Designing an antibody against an Mth938-like protein

A lysine on one of the target's helices sits in the middle of this site, ringed by the antibody's loops. The target is an Mth938-like domain-containing protein from unclassified Gammaproteobacteria, possibly just one domain of it, and the binder is an antibody Fv. Every structure and binding effect here is a model's prediction, not a laboratory finding.

Target: MELTLQSIKSALFIKNYEDHSLYIGDKIYSGNILITNVVEKWNYNDKDSLDISHFKGVVSYEPEIIIYGTGMNLNIPESNIIYDIQKQGIGFEFMITESACKTFNLLVSENRKVAAVLVL

Starting design: VH: EVKLHQSGAELVNPGASVKISCKAPGYTRRNGAVEWVKQRPGHGLEWIGEIFQGNGQTNYNEKFKDKATFTADTSSNTAYMQLSSLTSDDSAVYYCAKIYDKYWGQGTTVTVSS VL: DIELTQSPSSMYASLGERVTITCKASQDIKENLNWFQQKPGKSPKTLIYHADLLRDGVPSRFSGSGSGQDYSLIISSLEFEDMGIYYCLQHKSISGTFGGGTKLELK

Backbone model:
């Protein structure tokens, strides 16, 4: 309950993003990541075209909203990806990864069921 | 209780209109798309179109754009489909669905008398 | 329009048999494919979404696979309650398209 919620918030809190590395809890991540109730590798190579198959992990989590961090530069996903996610009743926002980290932390602090997919 | 509930069967004259309701009681998510599907006796499924509950945006299969009109009432979590200028080809079972939420209505049979 | 061709249109199978139903799209649909089961007199039931994601409450003997234009629904060991008609649906385009259906009957 309260202790469990605080443990989840602490385990998922993004402390820092710098030099293509993400600092979450006591761990450092490099390479693209997926955050649900756990932190794991995102099986998306940002040299490839983004499509709906890259979102299966976060979609199956059934979050209220997905935050897509596009890396150091803004990358606008194709409209069919946004359409497919929204059709399922899932919110979708995209922004550069620095902004995505801040937005994710805010939503988690508000007890929202949020997921993130981040290009580092 | 977790199913979509549709209005009852309709028997109507050619040229008339009908309005089918689709209510989603007990939902926590009141967004996403409600989709409408037609099934004539002995035939497969046809996608008619959809309405996004949150903002009222609609998309129609071109075949049905002059036949069907979608509306929604978010306060009651109810979507509607109106079928106009009915002919015998419109006699079918009509389903509403939130396909990704695995919810389907029980179907509404529309019979157009001749 | 994106057309979906289901094969076979009907089939007989024995209890415990592995069943494979296919859905071929007229163009690459990028795994935007759903599978449904419809029993006589009942509404369709969603089995699979996004080609291979199993809906909650659907038995694990059901699975989906495929990419591009070629997709399959697999029942690893057929059970009596699996009889019915199976449909695929694509939503790569905004105007979704159903396949023609596959009727599965007990041998």
């Amino acid at each position: 309950m309260e202790l469990t919620l605080q443990s989840i918030k602490s385990a998922l809190f993004i402390k820092n993003y710098e030099d293509h590395s993400l600092y979450i809890g006591d761990k450092i991540y490099s390479g693209n990541i997926l955050i649900t109730n756990v932190v794991e590798k995102w099986n998306y190579n940002d040299k490839d075209s983004l499509d709906i198959s890259h979102f299966k992990g976060v979609v199956s989590y059934e979050p209220e909203i997905i935050i897509y961090g596009t890396g150091m530069n803004l990358n606008i996903p194709e409209s069919n990806i946004i359409y497919d996610i929204q059709k399922q009743g899932i919110g979708f926002e995209f922004m550069i990864t620095e902004s995505a980290c801040k937005t994710f932390n805010l939503l988690v602090s508000e007890n929202r069921k949020v997921a993130a997919v981040l290009v580092l | 209780e977790v199913k979509l509930h549709q209005s009852g069967a309709e028997l109507v004259n050619p040229g008339a209109s009908v309005k089918i309701s689709c209510k989603a009681p007990g939902y926590t998510r009141r967004n996403g798309a409600v989709e409408w599907v037609k099934q004539r006796p002995g035939h497969g499924l046809e996608w008619i179109g959809e309405i996004f509950q949150g903002n009222g945006q609609t998309n129609y299969n071109e075949k049905f754009k002059d036949k069907a009109t979608f509306t929604a009432d978010t306060s009651s979590n109810t979507a509607y489909m109106q079928l106009s200028s009915l002919t015998s080809d419109d006699s079918a079972v009509y389903y509403c669905a939130k396909i990704y939420d695995k919810y389907w209505g029980q179907g509404t049979t529309v019979t157009v008398s001749s | 329009d994106i057309e979906l061709t289901q094969s076979p249109s009907s089939m007989y199978a024995s209890l415990g048999e592995r069943v494979t139903i296919t859905c071929k799209a007229s163009q690459d649909i990028k795994e935007n494919l759903n599978w449904f089961q419809q029993k006589p007199g009942k509404s369709p039931k969603t089995l699979i979404y996004h080609a291979d994601l199993l809906r909650d409450g659907v038995p694990s003997r059901f699975s989906g696979s495929g990419s591009g234009q070629d997709y399959s629904l697999i029942i690893s060991s057929l059970e009596f309650e699996d009889m019915g008609i199976y449909y695929c649906l694509q939503h790569k385009s905004i105007s979704g398209t159903f396949g023609g259906g596959t009727k599965l009957e007990l041998k």

Numbering runs sequentially along each chain, without an antibody scheme. Binder residues are marked heavy or light, and unmarked ones belong to the target. The central lysine is Lys87, which forms salt bridges with heavy Glu35 and Glu50. Nearby, Lys56 pairs with light Glu31 and Asp52. Each design is made from the best so far, the incumbent, and compared with it.

Light Tyr49, in the framework, grazes Val59, Ser60 and Gln88. Does isoleucine in its place enhance binding?

Prediction: no, binding is about the same, so the incumbent stays. Isoleucine only brushes Gln88, while heavy Asn59 gains a hydrogen bond to Tyr83. The aromatic ring seems to contribute little.

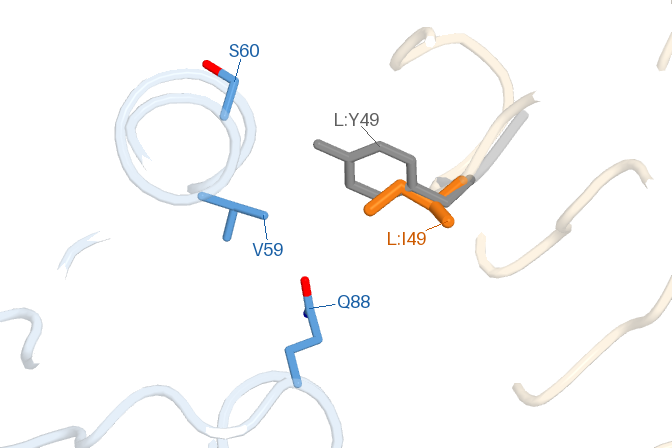
Isoleucine in place of light Tyr49 near Val59, Ser60 and Gln88, with the old side chain gray, the new one orange and the target blue. Here and below, any dashes link polar atoms that lie close in one sampled model; the text goes by what most predictions agree on, which may be fewer bonds.

Heavy Ala33 lies against Lys87, with a hydrogen bond between their backbones, and light Asp52 pairs with Lys56. Do tyrosine in place of Ala33 and serine in place of Asp52 weaken or strengthen the grip?

Prediction: they weaken it greatly. The model cannot place this binder reliably. A large ring may crowd the close backbone approach, and serine gives up a charge, but the two effects cannot be separated.

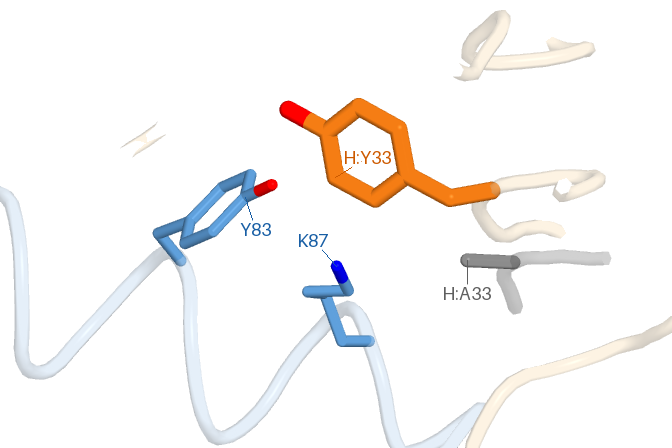
Tyrosine in place of heavy Ala33, with Tyr83 and Lys87.

Heavy Tyr100, in CDR-H3, hydrogen-bonds to Asp84 and rests on Lys87 and Gln88. In which direction does asparagine in its place push binding?

Prediction: downward, with no dependable binding geometry. In these surroundings, the shorter side chain probably cannot replace the ring's reach and surface.

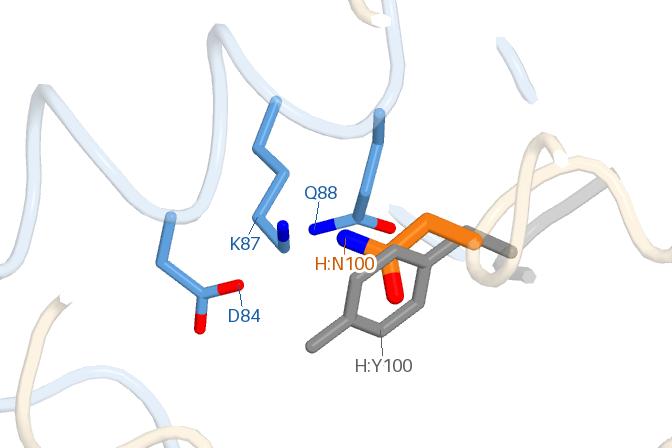
Asparagine in place of heavy Tyr100, overlaid on the earlier pose, with Asp84, Lys87 and Gln88.

Heavy Glu50 touches and hydrogen-bonds to Tyr83 as well as pairing with Lys87. Up, down or flat: how does proline in its place affect binding?

Prediction: down, and the binder's position becomes uncertain. Proline offers neither the charge nor the side-chain hydrogen bond, and may distort the backbone too.

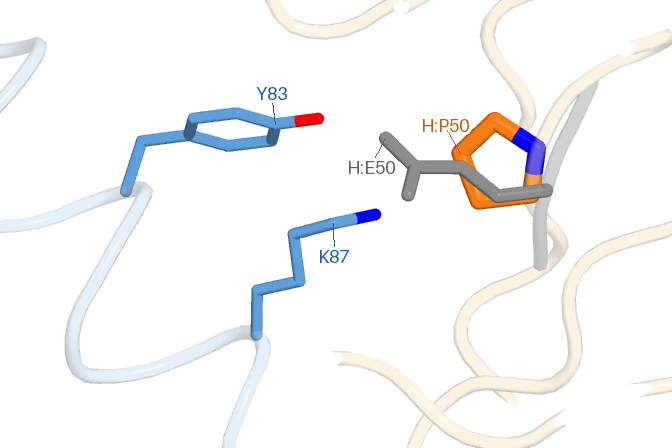
Proline in place of heavy Glu50, overlaid on the earlier pose, with Tyr83 and Lys87.

Heavy Arg29 hydrogen-bonds to the backbone of Gln88, and light Tyr49 sits at the interface's edge. Would ordering tyrosine in place of Arg29 and glutamate in place of Tyr49 give me a better binder?

Prediction: no, a worse one, without a trustworthy complex. Arginine suits exposed backbone carbonyls, so its loss may matter, though the new negative charge could also be responsible.

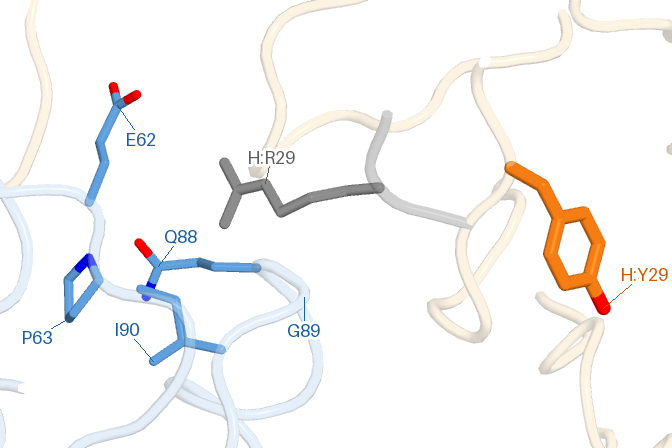
Tyrosine in place of heavy Arg29, overlaid on the earlier pose, with Glu62, Pro63, Gln88, Gly89 and Ile90.

Heavy Gly32 skims Gln86, Lys87 and Gly89. Imagine a binder differing from the incumbent only by tyrosine there. How would its affinity compare?

Prediction: lower, with no clear docking arrangement. This stretch of CDR-H1 runs close to the end of the helix and may need glycine's small size or flexibility.

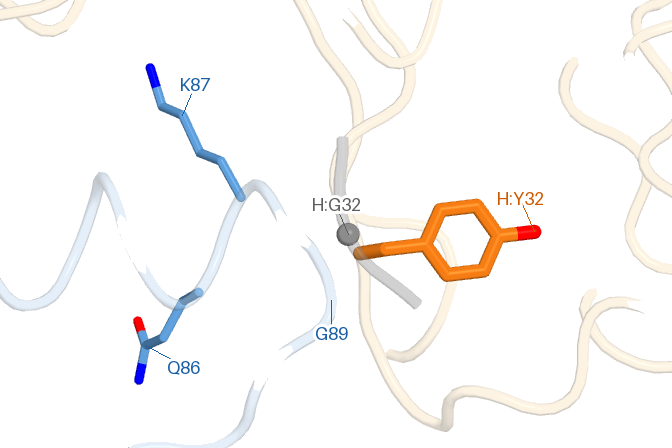
Tyrosine in place of heavy Gly32, with Gln86, Lys87 and Gly89.

Does glutamate in place of that same heavy Gly32 enhance binding, when glycine also replaces light Asp52, a partner of Lys56?

Prediction: no, it reduces binding sharply, and the model settles on no complex. Crowding at heavy position 32 would fit both substitutions tried there, though the missing aspartate may add to the loss.

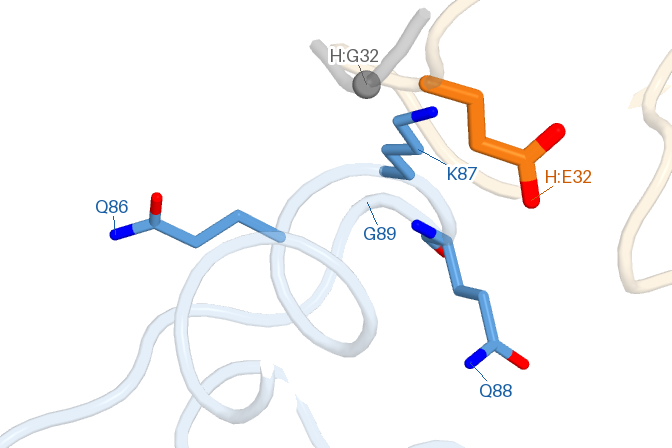
Glutamate in place of heavy Gly32, with Gln86, Lys87, Gln88 and Gly89.

Heavy Phe52 covers Tyr83 and Lys87, while light Tyr49 and Lys92 make only glancing contacts, the latter with Asn80. Do asparagine in place of Phe52, glutamate in place of Tyr49 and arginine in place of Lys92 weaken or strengthen the grip?

Prediction: they weaken it greatly, leaving the docking unresolved. Phenylalanine suits a tyrosine ring and a lysine's hydrocarbon stem, so its removal is a plausible cause, though not an isolated one.

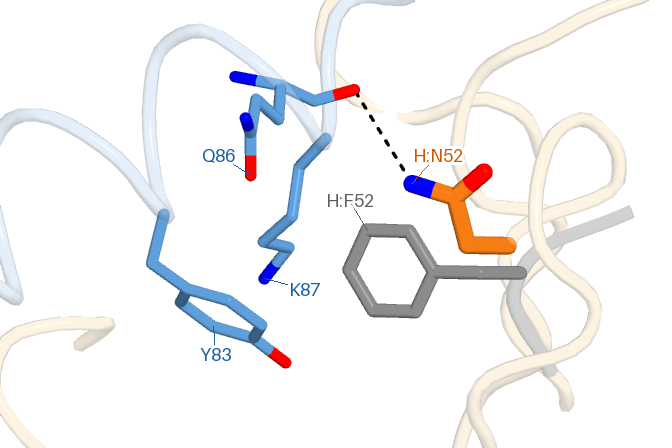
Asparagine in place of heavy Phe52, with Tyr83, Gln86 and Lys87.

Light Glu31 pairs with Lys56, light His91 leans on Lys87, and light Lys92 brushes Asn80. In which direction do glutamine, valine and glutamate in their respective places push binding?

Prediction: steeply downward, with no reliable placement. One charge pair is removed and an acid arrives near Asp84, but any of the mutations could be responsible.

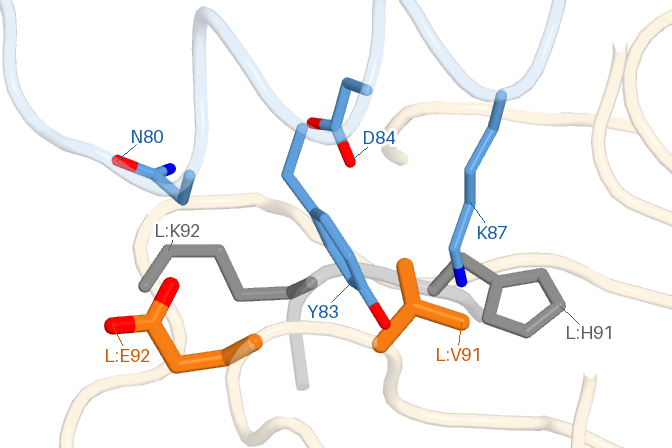
Valine in place of light His91 and glutamate in place of light Lys92, with Asn80, Tyr83, Asp84 and Lys87.

Heavy Tyr100 contacts Asp84, Lys87 and Gln88, light Glu31 pairs with Lys56, and light Asp56 sits near the like-charged Glu62. Up, down or flat: what follows from serine in place of Tyr100, leucine in place of Glu31 and serine in place of Asp56?

Prediction: flat, so the incumbent stays. Heavy Ser100 touches Gln88, light Leu31 grazes Asp51, and light Ser56 makes no lasting contact. Both salt bridges to Lys56 go, and light His91 leaves Lys87 to hydrogen-bond with Asp84. That bond, another from light Asn32 to Asn80, and relief of the repulsion may offset the losses.

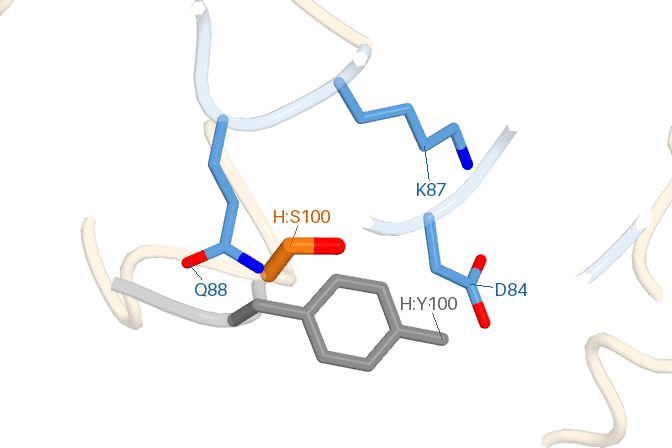
Serine in place of heavy Tyr100, with the old binder overlaid on the new pose beside Asp84, Lys87 and Gln88.

Heavy Asn31 rests on Gly89 and hydrogen-bonds to its backbone, and light Arg55 pairs with Glu62. Would ordering histidine in place of Asn31 and lysine in place of Arg55 give me a better binder?

Prediction: no, a much worse one, whose position the model cannot pin down. Lysine preserves the charge, which casts some suspicion on the bulkier histidine, but neither is tested alone.

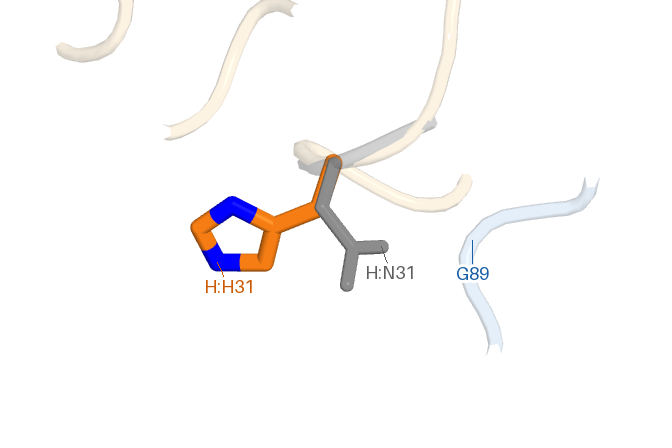
Histidine in place of heavy Asn31, with Gly89.

Light Ile94, in CDR-L3, lies against Tyr83. Imagine a binder differing from the incumbent only by proline there. How would its affinity compare?

Prediction: much higher, and this becomes the incumbent. Proline itself makes no lasting contact. Heavy Gln57 takes over from heavy Glu50 in touching and hydrogen-bonding to Tyr83, light Lys30 meets Asp51, and heavy Glu35 loses its salt bridge. These exchanges do not obviously explain the gain; proline may hold the loop in a favorable shape.

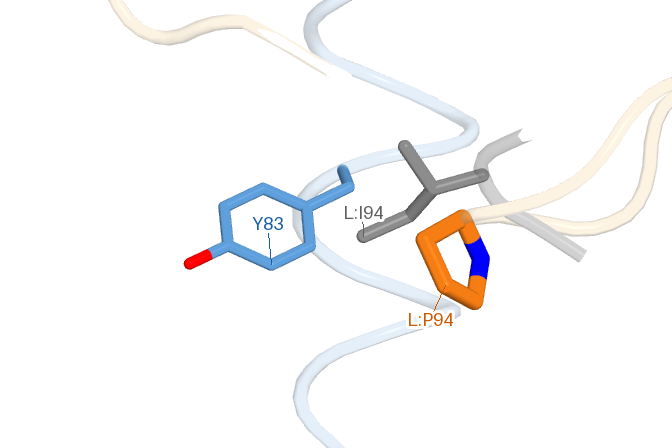
Proline in place of light Ile94, with Tyr83.

In the new incumbent, light Ser93 touches Asn80 and hydrogen-bonds to Asp84 and Lys87. Does glycine in its place enhance binding?

Prediction: no, it reduces binding sharply. Glycine merely brushes Tyr83. Heavy Glu50 trades its salt bridge for a hydrogen bond to Tyr83, which heavy Gln57 releases. Losing the hydroxyl and loosening the loop probably both count.

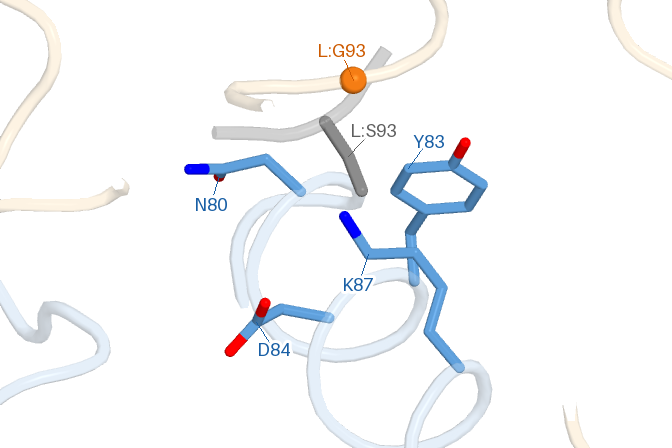
Glycine in place of light Ser93, with Asn80, Tyr83, Asp84 and Lys87.

Heavy Asn31 holds the backbone of Gly89, light Asn32 touches Ile52, and light Lys92 skims Asn80 and Asp84. Do lysine, valine and leucine in their respective places weaken or strengthen the grip?

Prediction: they weaken it. Valine keeps the Ile52 contact, but lysine only grazes Gly89, and leucine only Ile52 and Asn80. Light His50 shifts its hydrogen bond from Gln88 to Asp84, and heavy Glu50 loses its salt bridge. That loss and the missing bond to Gly89 may explain the decline.

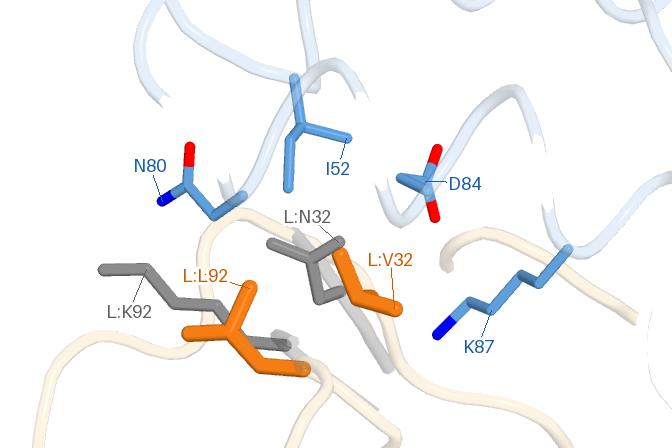
Valine in place of light Asn32 and leucine in place of light Lys92, with Ile52, Asn80, Asp84 and Lys87.

Heavy Thr28 and Ile99 have no lasting target contacts, and heavy Tyr100 now simply rests on Lys87 and Gln88. In which direction does binding move with leucine in place of Thr28 and asparagine in place of both Ile99 and Tyr100?

Prediction: upward, giving a new incumbent. Leucine stays clear of the target, both asparagines meet Gln88, and heavy Asn100 also touches Lys87. Heavy Arg29 reaches Glu64 and hydrogen-bonds to the backbones of Glu62 and Pro63, while a few light-chain contacts lapse. Asn100 alone hurt the starting design, so its effect seems to depend on context, perhaps because the tyrosine's bond to Asp84 is already gone here.

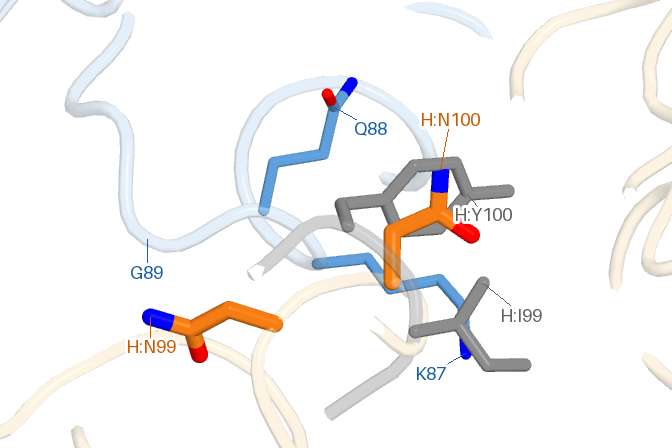
Asparagine in place of heavy Ile99 and Tyr100, with Lys87, Gln88 and Gly89.

Heavy Ala33 hugs Lys87, heavy Phe52 covers Tyr83, Gln86 and Lys87, and heavy Asn100 touches Lys87 and Gln88. Up, down or flat: what follows from glutamine, glutamate and tyrosine in their respective places?

Prediction: far down, with no credible docking. Earlier designs accommodate tyrosine at heavy position 100, so crowding at 33 or losing the ring at 52 seems the likelier cause.

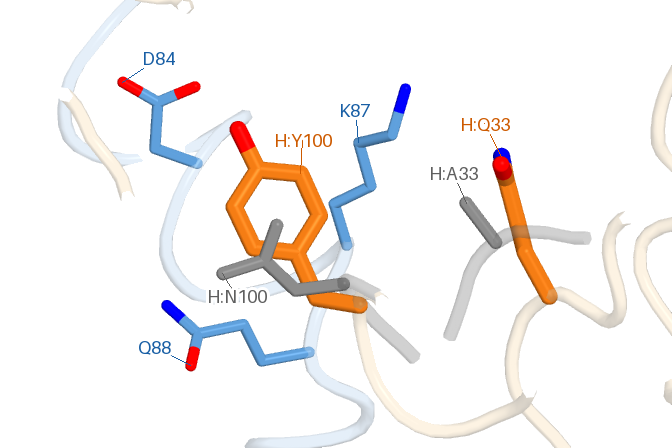
Glutamine in place of heavy Ala33 and tyrosine in place of heavy Asn100, with Asp84, Lys87 and Gln88.

Light Asn32 now only skims Ile52 and Asp84, and light His91 leans on Lys87. Would ordering valine in place of Asn32 and serine in place of His91 give me a better binder?

Prediction: yes, a better one, and it becomes the incumbent. Valine settles against Ile52, while serine just brushes Tyr83 and Lys87. Light His50 moves from Gln88 onto Asp84, and light Pro94 meets Tyr83. A hydrophobic match and extra room may both help, but valine also appears in an earlier weaker design, so the credit belongs to the pair.

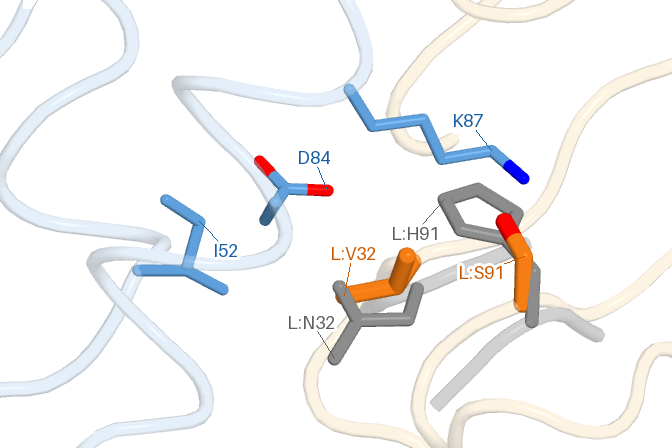
Valine in place of light Asn32 and serine in place of light His91, with Ile52, Asp84 and Lys87.

This last design is the best overall, with a confidently modelled interface and much stronger predicted binding than the start. It carries heavy Leu28, Asn99 and Asn100, and light Val32, Ser91 and Pro94.

Final design: VH: EVKLHQSGAELVNPGASVKISCKAPGYLRRNGAVEWVKQRPGHGLEWIGEIFQGNGQTNYNEKFKDKATFTADTSSNTAYMQLSSLTSDDSAVYYCAKNNDKYWGQGTTVTVSS VL: DIELTQSPSSMYASLGERVTITCKASQDIKEVLNWFQQKPGKSPKTLIYHADLLRDGVPSRFSGSGSGQDYSLIISSLEFEDMGIYYCLQSKSPSGTFGGGTKLELK

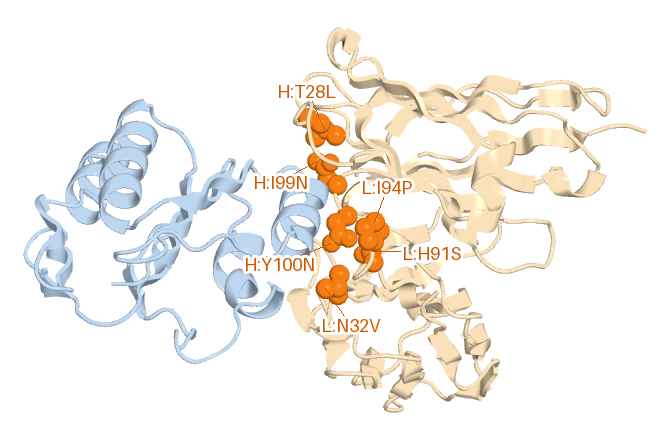
The final complex, with the target pale blue, the binder pale orange and side chains that differ from the start as orange spheres.

The predictions favor surrounding Lys87 with acids at heavy 35 and 50 and an aromatic ring at heavy 52, which also covers Tyr83. They favor small residues at heavy 32 and 33, with heavy Asn31 and Arg29 bonding to exposed backbone at Gly89, Glu62 and Pro63. In the best design, compact polar residues at heavy 99 and 100 meet Gln88, light Val32 meets Ile52, and acids at light 31 and 52 pair with Lys56, though those salt bridges appear replaceable.

The clearest single predicted gain is proline at light 94, with serine kept beside it at 93. The mutations to avoid on their own evidence are tyrosine at heavy 32, proline at heavy 50 and glycine at light 93. Enlarging heavy 31 or 33, or removing the ring at heavy 52, also looks unfavorable, though only combined mutations test those changes.